The target was a cold-shock protein from Microvirga.

Target sequence: MMTDKVKSYDEAEGFGFIQPDDAGQDVFVNAIAVERAGLSDLVAGQMASFDTFIDRRSGMIAIHDVEAA

Starting binder sequence: NNEEEEEELAKFLEADELMSKIMKLIRRIMMIIKKAKKKGKGKSKKTKKRIRRLINRMIRYIELFVKRSDDEKKIEFARDTKEVFQRALKRL

Computed backbone of the complex, before any changes:
């Protein structure tokens, strides 16, 4: 797991983006993972821990699991 | 037709190829939603139809992925993604 700051989360759409403090790319997170962590949403500036994987073909990073930091 | 052709080709794809297609579709759908919100056209009939088509295609890839993968983390991610976008379909 890695710990980073939430950049934004769009509760109305049911998914969001997390930007690590020292990286420029947004990372996709599912509303289901947020709900599973017992959170109603993610607030910009919040620190959270993420379990991720990298899709090697696209180079995109996906969040499997979230925990409040 | 392209949708039927895509579904036939998907039957031969490996799990990691399916995951890549899923991830690319997520990005594409998110970009369409962001662009539509910026222009105030997020609820246009044309935009909703395009989003619905892409979500349905992604769900079919997810269904194939969960059958072919043995990676539990990726399977859970794919199932979560399917549920999130099925909820989005109901709101369109």
């Amino acid at each position: 797991m890695m710990t980073d700051k939430v950049k934004s989360y769009d509760e109305a759409e049911g998914f969001g983006f997390i930007q690590p403090d020292d990286a420029g790319q947004d990372v996709f997170v599912n509303a289901i993972a947020v709900e599973r962590a017992g959170l109603s949403d993610l607030v910009a500036g919040q620190m959270a821990s993420f379990d991720t994987f990298i899709d090697r073909r696209s180079g995109m990073i996906a969040i499997h699991d979230v925990e409040a930091a | 037709n392209n949708e039927e052709e895509e579904e036939e080709l998907a039957k031969f794809l490996e799990a990691d190829e399916l995951m890549s297609k899923i991830m690319k579709l997520i990005r594409r759908i998110m970009m369409i939603i962001k662009k539509a919100k910026k222009k105030g056209k997020g609820k246009s009939k044309k935009t909703k139809k395009r989003i619905r088509r892409l979500i349905n295609r992604m769900i079919r890839y997810i269904e194939l992925f969960v059958k072919r993968s043995d990676d539990e983390k990726k399977i859970e991610f794919a199932r979560d993604t399917k549920e999130v976008f099925q909820r989005a379909l109901k709101r369109l």

All structures and effects on binding described here were predicted by computation rather than measured.

The first variant combined Ile26Ala, Phe77Leu, Thr81Val and Val84Tyr and, compared with the starting binder, produced far looser predicted binding. No reliable complex emerged. The binder's Ile26 and Phe77 had both rested against target Phe28, so shrinking them may have hollowed out a hydrophobic contact. Valine also lacked the hydroxyl that let binder Thr81 hydrogen-bond to target Asn30, and tyrosine added bulk nearby. The starting binder remained the template.

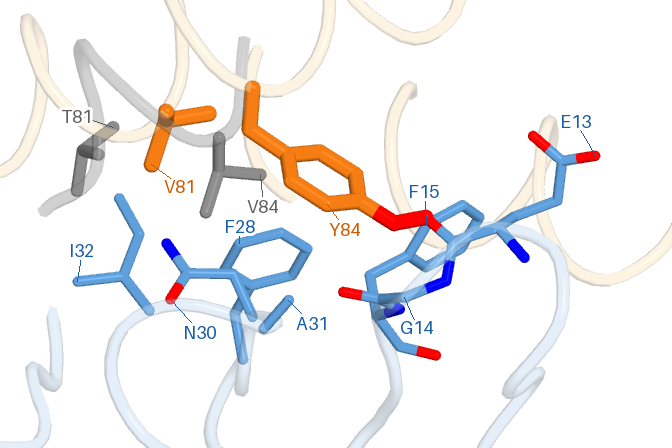
Val84Tyr and Thr81Val near target Phe15, Phe28, Asn30 and Ile32, with old side chains in gray, new ones in orange and target residues in blue. The close-ups each come from a single predicted structure, whose polar contacts are dashed; the discussion ignores those that don't recur across predictions.

Glu83Ile probably left the binder holding the target just as tightly. Glutamate and isoleucine, in the binder's third helix, both lay against target Ile32. A more hydrophobic partner apparently added little there, and the swap was not kept.

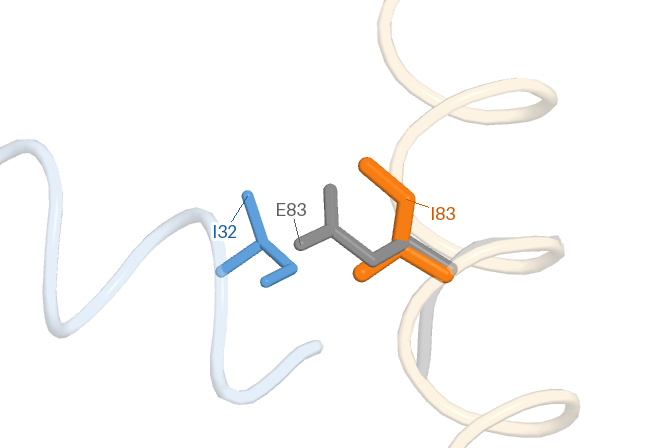
Glu83Ile beside target Ile32.

With Ser20Thr, Arg27Asn, Lys74Gln and Phe77Tyr, predicted affinity increased. In the binder's first helix, Thr20 formed a hydrogen bond to target Asp55, whereas serine had leaned on target Arg57, and Asn27 largely withdrew from target Met60. In the third helix, Gln74 stayed against target Phe53, while Tyr77 retained target Phe53, Ala62 and Ile63 but lost Phe28. The new hydrogen bond was a plausible source of the gain, although the swaps were not separated. This variant became the template.

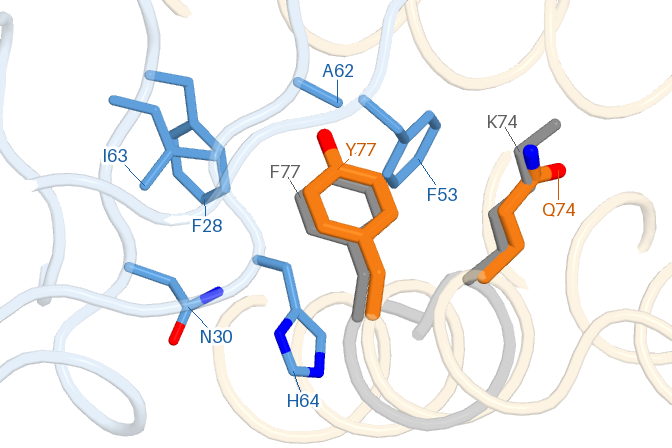
Phe77Tyr and Lys74Gln with target Phe28, Phe53, Ala62, Ile63 and His64.

Relative to the new template, Met30Asn, Lys73Arg, Val84Glu and Arg87Val gave much looser modelled binding. The complex could not be modelled with confidence, and the swaps were discarded. Binder Val84 had sat against target Asn30 and Ile32, where a charge might be costly to bury, and valine could not replace the salt bridge from binder Arg87 to target Glu35. The binder's Met30 had also covered an aromatic patch formed by target Phe15, Phe17 and Phe28.

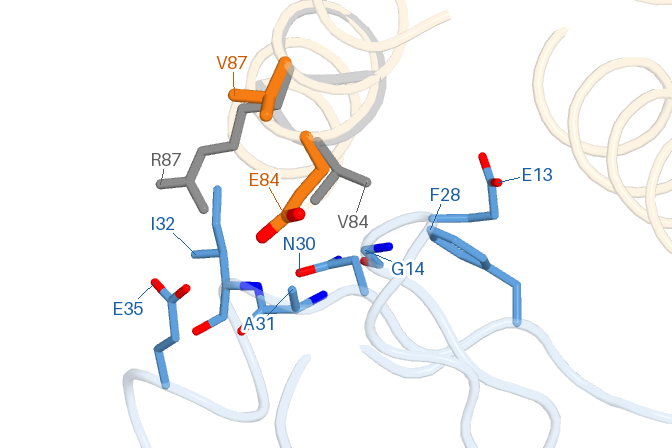
Val84Glu and Arg87Val, overlaid on the template's pose, near target Asn30, Ile32 and Glu35.

Met30Val, Ile33Leu, Lys73Leu and Phe85Leu together probably left the binder's grip about the same. Binder Val30 reached only Phe17 of the target's aromatic patch, but Leu33 touched target Ala12 and Phe15, and Leu85 shifted from target Phe28 to Phe15. Binder Leu73 stayed against target Phe53 and His64 while giving up lysine's salt bridge to target Asp51. Gains and losses may have cancelled, and the template was retained.

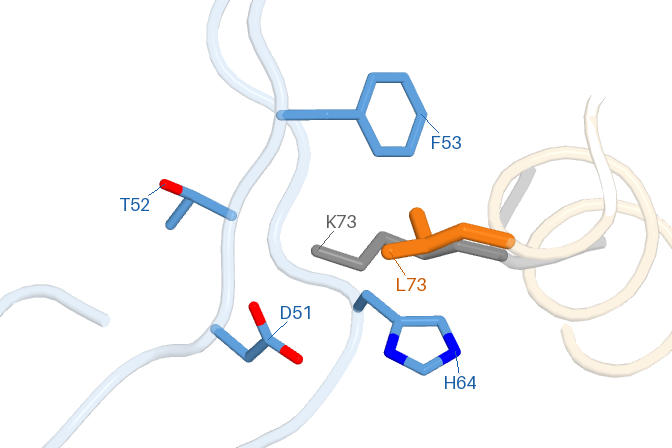
Lys73Leu with target Asp51, Phe53 and His64.

On introduction of Met30Phe, Lys73Leu, Asp80Tyr and Ala88Asn, predicted affinity fell sharply. No dependable binding arrangement was found, and the variant was dropped. Leucine at binder position 73 had just been tolerated, which directed suspicion elsewhere. A rigid ring at position 30 may have crowded the target's phenylalanines, and tyrosine at position 80 removed the carboxylate that had paired with target Arg36.

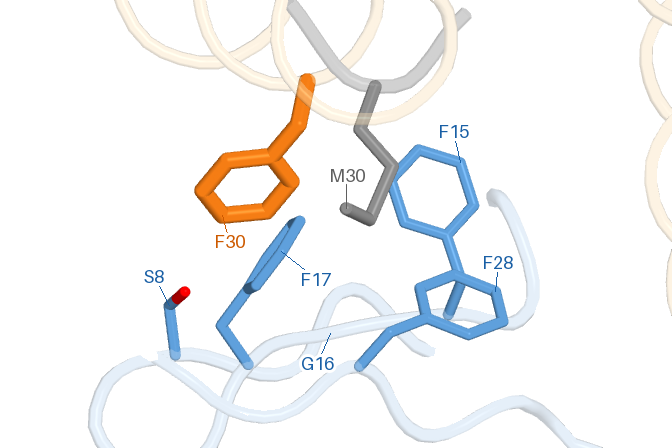
Met30Phe facing target Phe15, Phe17 and Phe28.

Met19Ser, Lys73Arg, Gln74Lys and Arg91His produced far weaker computed binding than the template. With the placement of the binder uncertain, only the old contacts offered clues. Binder Met19, Lys73 and Gln74 had all bordered target Phe53, and serine would offer that ring much less nonpolar surface. Binder Arg91 had only grazed the target. No one swap could be blamed, and none was kept.

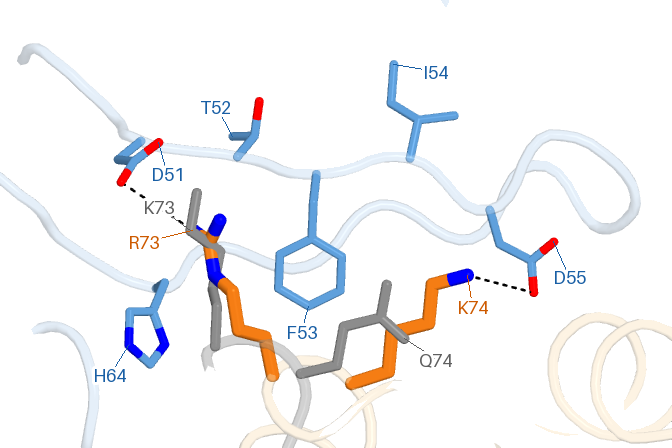
Lys73Arg and Gln74Lys near target Asp51, Phe53 and His64.

Met19Phe alone probably left the binder attached less tightly. The new ring kept methionine's contact with target Phe53 and also reached target Asp55. Elsewhere, binder Glu17 stopped resting on target Arg57, and binder Glu76 lost its salt bridge to target Arg36. These changes suggested that the stiffer, bulkier side chain disturbed the seating of the helices. Methionine was retained.

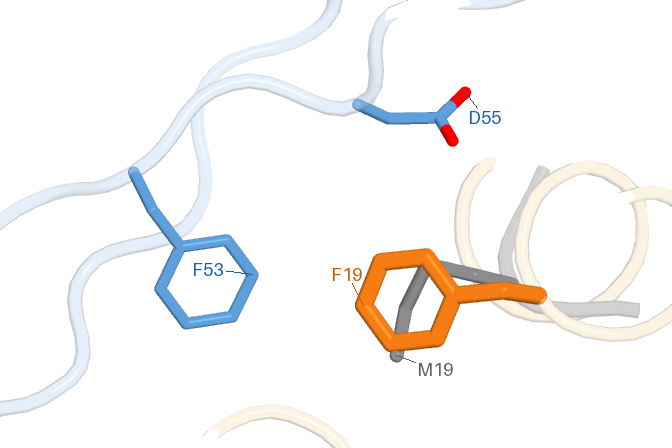
Met19Phe beside target Phe53 and Asp55.

With Thr20Val, affinity was predicted to decrease. Valine has nearly the shape of threonine but carries a methyl in place of the hydroxyl. It lost the hydrogen bond to target Asp55 and lay against target Arg57 instead. This close comparison supported a role for the hydroxyl, and threonine stayed in the template.

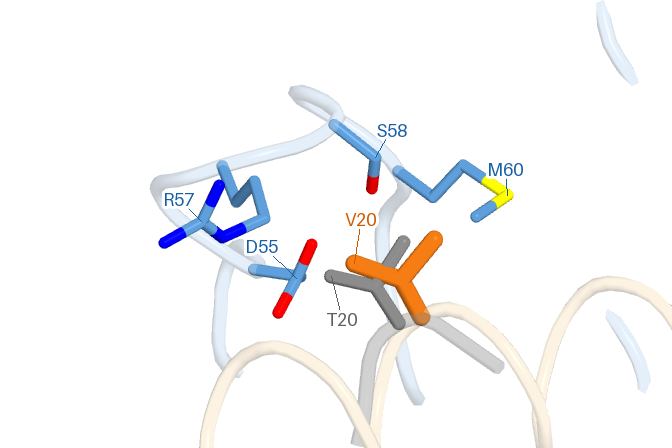
Thr20Val with target Asp55, Arg57, Ser58 and Met60.

A binder carrying Glu17Phe, Met23Gln, Ile26Met and Arg91Asn showed much looser predicted binding than the template. It yielded no trustworthy complex and was set aside. Binder Met23 had nestled among target Asp55, Met60 and Ala62, a partly hydrophobic site that might suit an amide poorly. The variant also removed binder Glu17's salt bridge to target Arg57 and replaced the branched side chain against target Phe28, so the cause remained open.

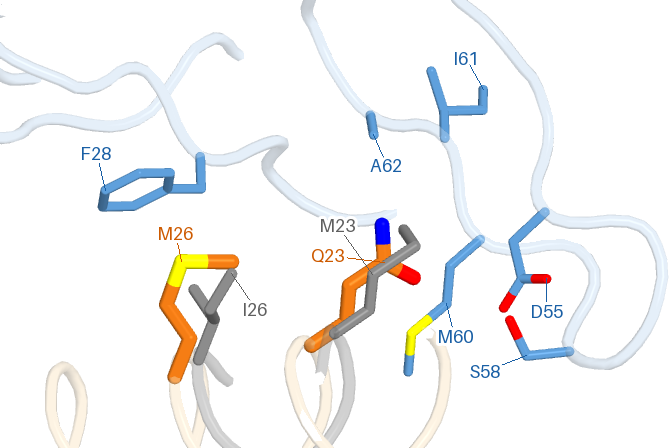
Met23Gln and Ile26Met near target Phe28, Asp55, Met60 and Ala62.

Met30Gln, Tyr77Trp, Glu83Trp and Ala88Thr probably left binding about as tight as before. Binder Trp77 contacted target Phe53, Ala62 and His64 and hydrogen-bonded to the backbone of target Ile63, indicating room for a larger aromatic group. Binder Trp83 remained on target Ile32, and Thr88 only skimmed target Glu13. Meanwhile, binder Gln30 touched just Phe17 of the target's aromatic patch, and binder Arg87 lost its salt bridge to target Glu35. The template was unchanged.

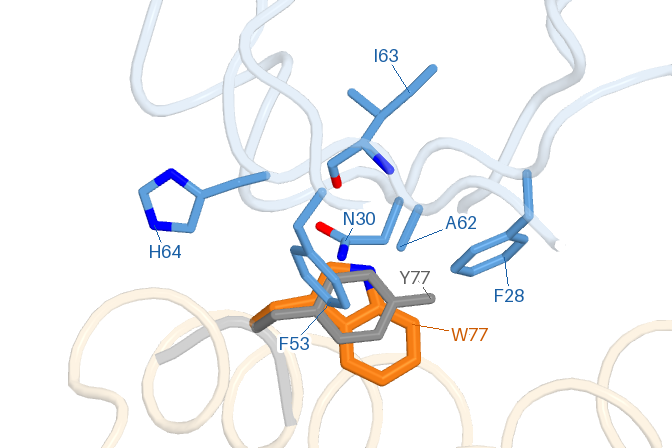
Tyr77Trp with target Phe53, Ala62, Ile63 and His64.

When Glu17Lys, Lys73Ile, Thr81Val and Ala88Ile were combined, predicted affinity rose. Binder Ile88 reached target Phe15, whereas alanine had hardly met the target, and binder Lys37 regained a salt bridge to target Glu13. Binder Ile73 kept only target His64, and Val81 remained marginal. Binder Lys17 replaced a salt bridge to target Arg57 with a like-charge approach. The added hydrophobic contact may have outweighed the lost charge pairs, though no swap was isolated. The whole set passed into the template.

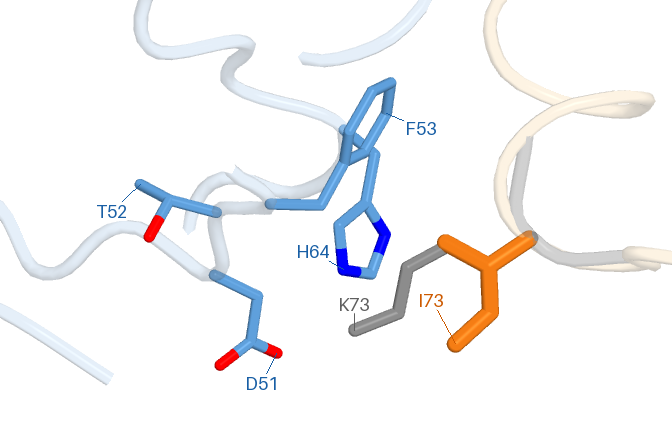
Lys73Ile near target Asp51, Phe53 and His64.

Compared with this template, Met30Ser produced far tighter predicted binding. Serine kept the contacts with target Phe15 and Phe17 and gave up Phe28, so the contacts alone did not explain the gain. One possibility was that a small side chain let the first helix settle more comfortably over the aromatic patch. This was compatible with the earlier variants at this position, although valine, glutamine, asparagine and phenylalanine had each been accompanied by other swaps. Serine was carried forward.

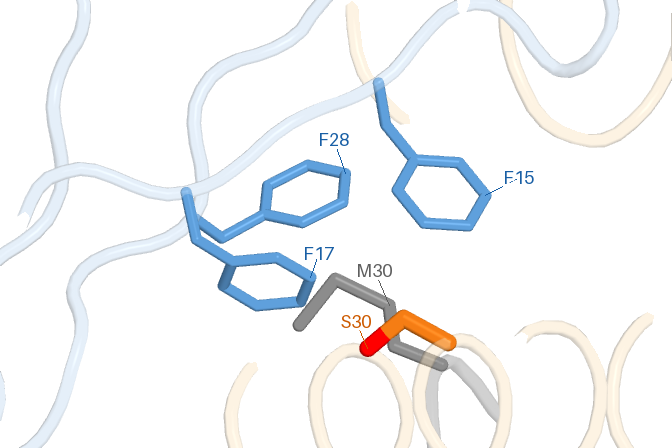
Met30Ser facing target Phe15, Phe17 and Phe28.

Lys11Ala probably left the binder just as firmly bound. Neither residue made a lasting contact with the target from this point in the first helix. A salt bridge appeared between binder Asp16 and target Arg56 without evident benefit, and the swap was not adopted.

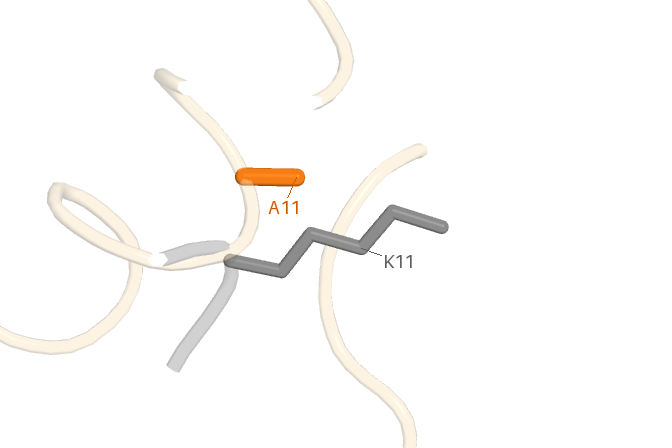
Lys11Ala, with no target residue near enough to be drawn.

With Asp16Trp, Ser30Phe, Asp80Leu and Arg87Tyr, computed affinity dropped steeply. The binder had no well-defined position on the target, and the template stood. The swaps put a large ring where serine had been favored, added bulk beside target Arg57, and removed the binder's charges that had paired with target Arg36 and Glu35 from positions 80 and 87. Several of these changes could have contributed.

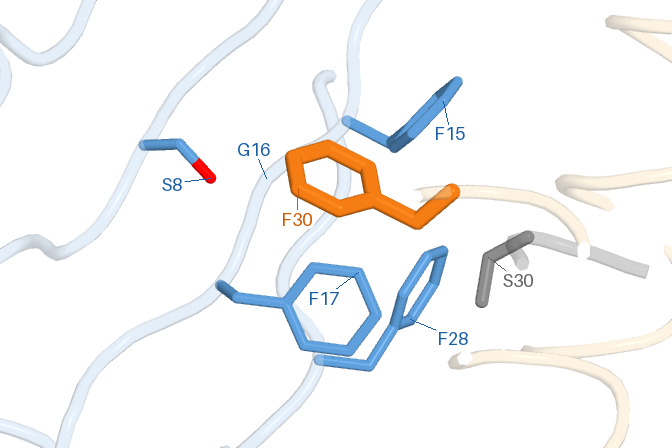
Ser30Phe facing target Phe15, Phe17 and Phe28.

Phe12Met, Tyr77Ala, Asp80Pro and Arg91Lys gave much looser predicted binding than the template. No credible complex was obtained, and they were rejected. Alanine removed the binder ring that had spanned target Phe53, Ala62, Ile63 and His64. Proline could not pair with target Arg36 and, lacking a backbone amide hydrogen, may have distorted the third helix. The swaps at positions 12 and 91, near target Arg56 and Glu13 respectively, were chemically milder.

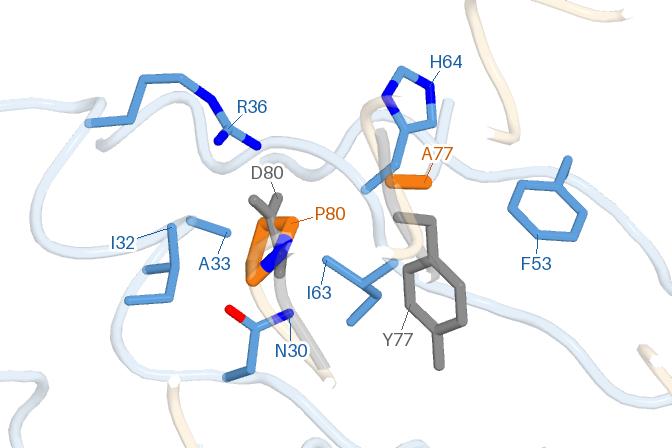
Tyr77Ala and Asp80Pro, overlaid on the template's pose, near target Ile32, Arg36, Phe53 and His64.

Ile33Val probably left the strength of binding essentially unchanged. The shorter side chain still met target Glu13 and Phe15, suggesting that isoleucine's extra carbon was dispensable. Nearby, binder Lys37 lost its salt bridge to target Glu13 and settled against target Asp10. The template kept isoleucine.

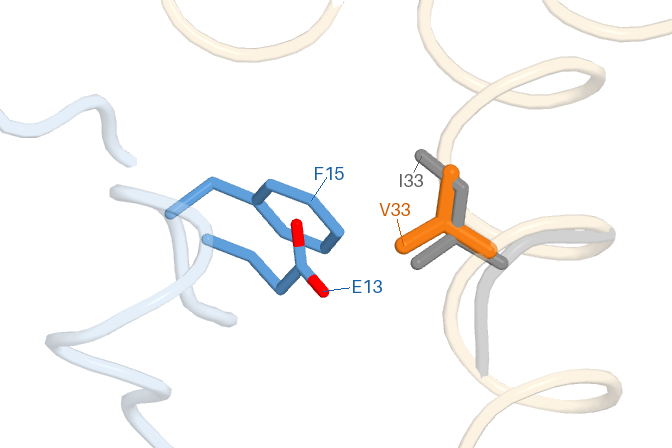
Ile33Val beside target Glu13 and Phe15.

After Arg91Asn, predicted affinity stayed put. Arginine had hydrogen-bonded to the backbone of target Ala12 and formed a salt bridge with target Glu13, whereas asparagine made no persistent contact. Such interactions at the end of a helix were probably exposed to water and worth little. The swap was not kept.

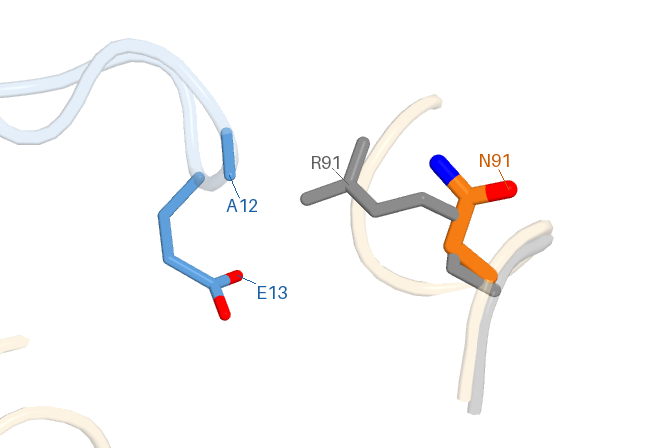
Arg91Asn near target Ala12 and Glu13.

Asp80Gln, compared with the template, produced far looser modelled binding. This swap alone left the complex without a reliable structure. Aspartate had lain against target Ile32 while forming a salt bridge with target Arg36, and the longer, neutral glutamine presumably could not reproduce that fit. The variants with tyrosine, leucine or proline here agreed with this reading, although charge and length were never separated. Aspartate was retained.

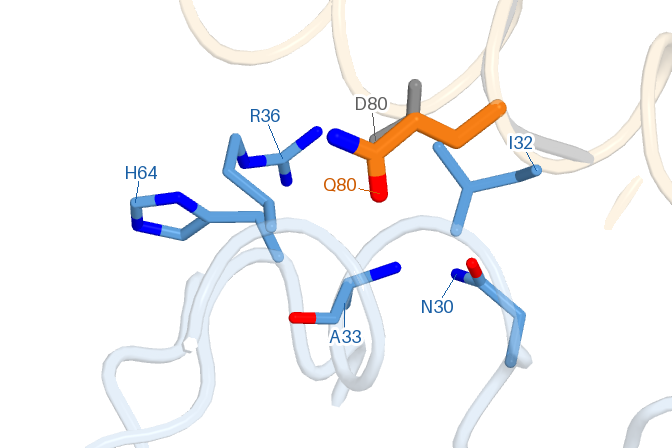
Asp80Gln, overlaid on the template's pose, near target Asn30, Ile32 and Arg36.

The best design overall was therefore the template established by Met30Ser, which also carried Glu17Lys, Ser20Thr, Arg27Asn, Lys73Ile, Lys74Gln, Phe77Tyr, Thr81Val and Ala88Ile. It was predicted to bind far more tightly than the starting binder, through a confidently modelled interface.

Final binder sequence: NNEEEEEELAKFLEADKLMTKIMKLINRISMIIKKAKKKGKGKSKKTKKRIRRLINRMIRYIELFVKRSDDEIQIEYARDVKEVFQRILKRL

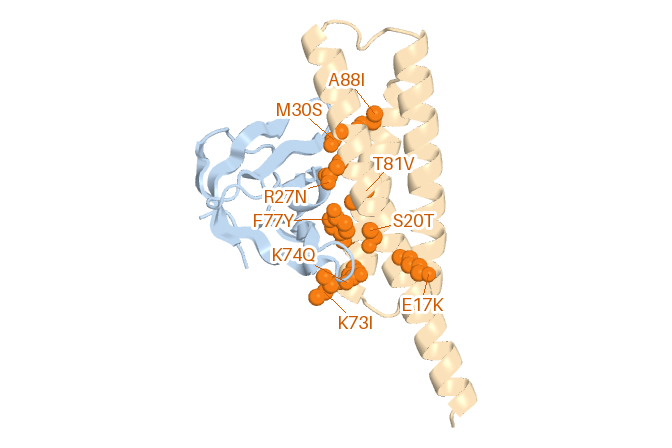
The final complex, with the target in pale blue, the binder in pale orange and the side chains that differ from the start as orange spheres.

Taken together, the predictions favored a binder whose first and third helices covered the target's exposed aromatic residues without crowding them. Single swaps gave the clearest guidance: a small serine at binder position 30 over target Phe15 and Phe17, aspartate at 80 against target Arg36, threonine at 20 to hydrogen-bond with target Asp55, and flexible methionine rather than phenylalanine at 19 beside target Phe53.

Combined swaps suggested, less firmly, an aromatic residue at binder position 77 across target Phe53, Ala62 and Ile63, and nonpolar side chains at 23 against target Met60, at 26 against target Phe28, at 84 against target Ile32 and at 88 against target Phe15. Binder positions 11, 33, 83 and 91 tolerated the swaps made singly there, and several peripheral salt bridges appeared expendable. The predictions argued chiefly against replacing the binder's Asp80 or removing the hydroxyl of its Thr20, and against large rings at 19 and probably at 30.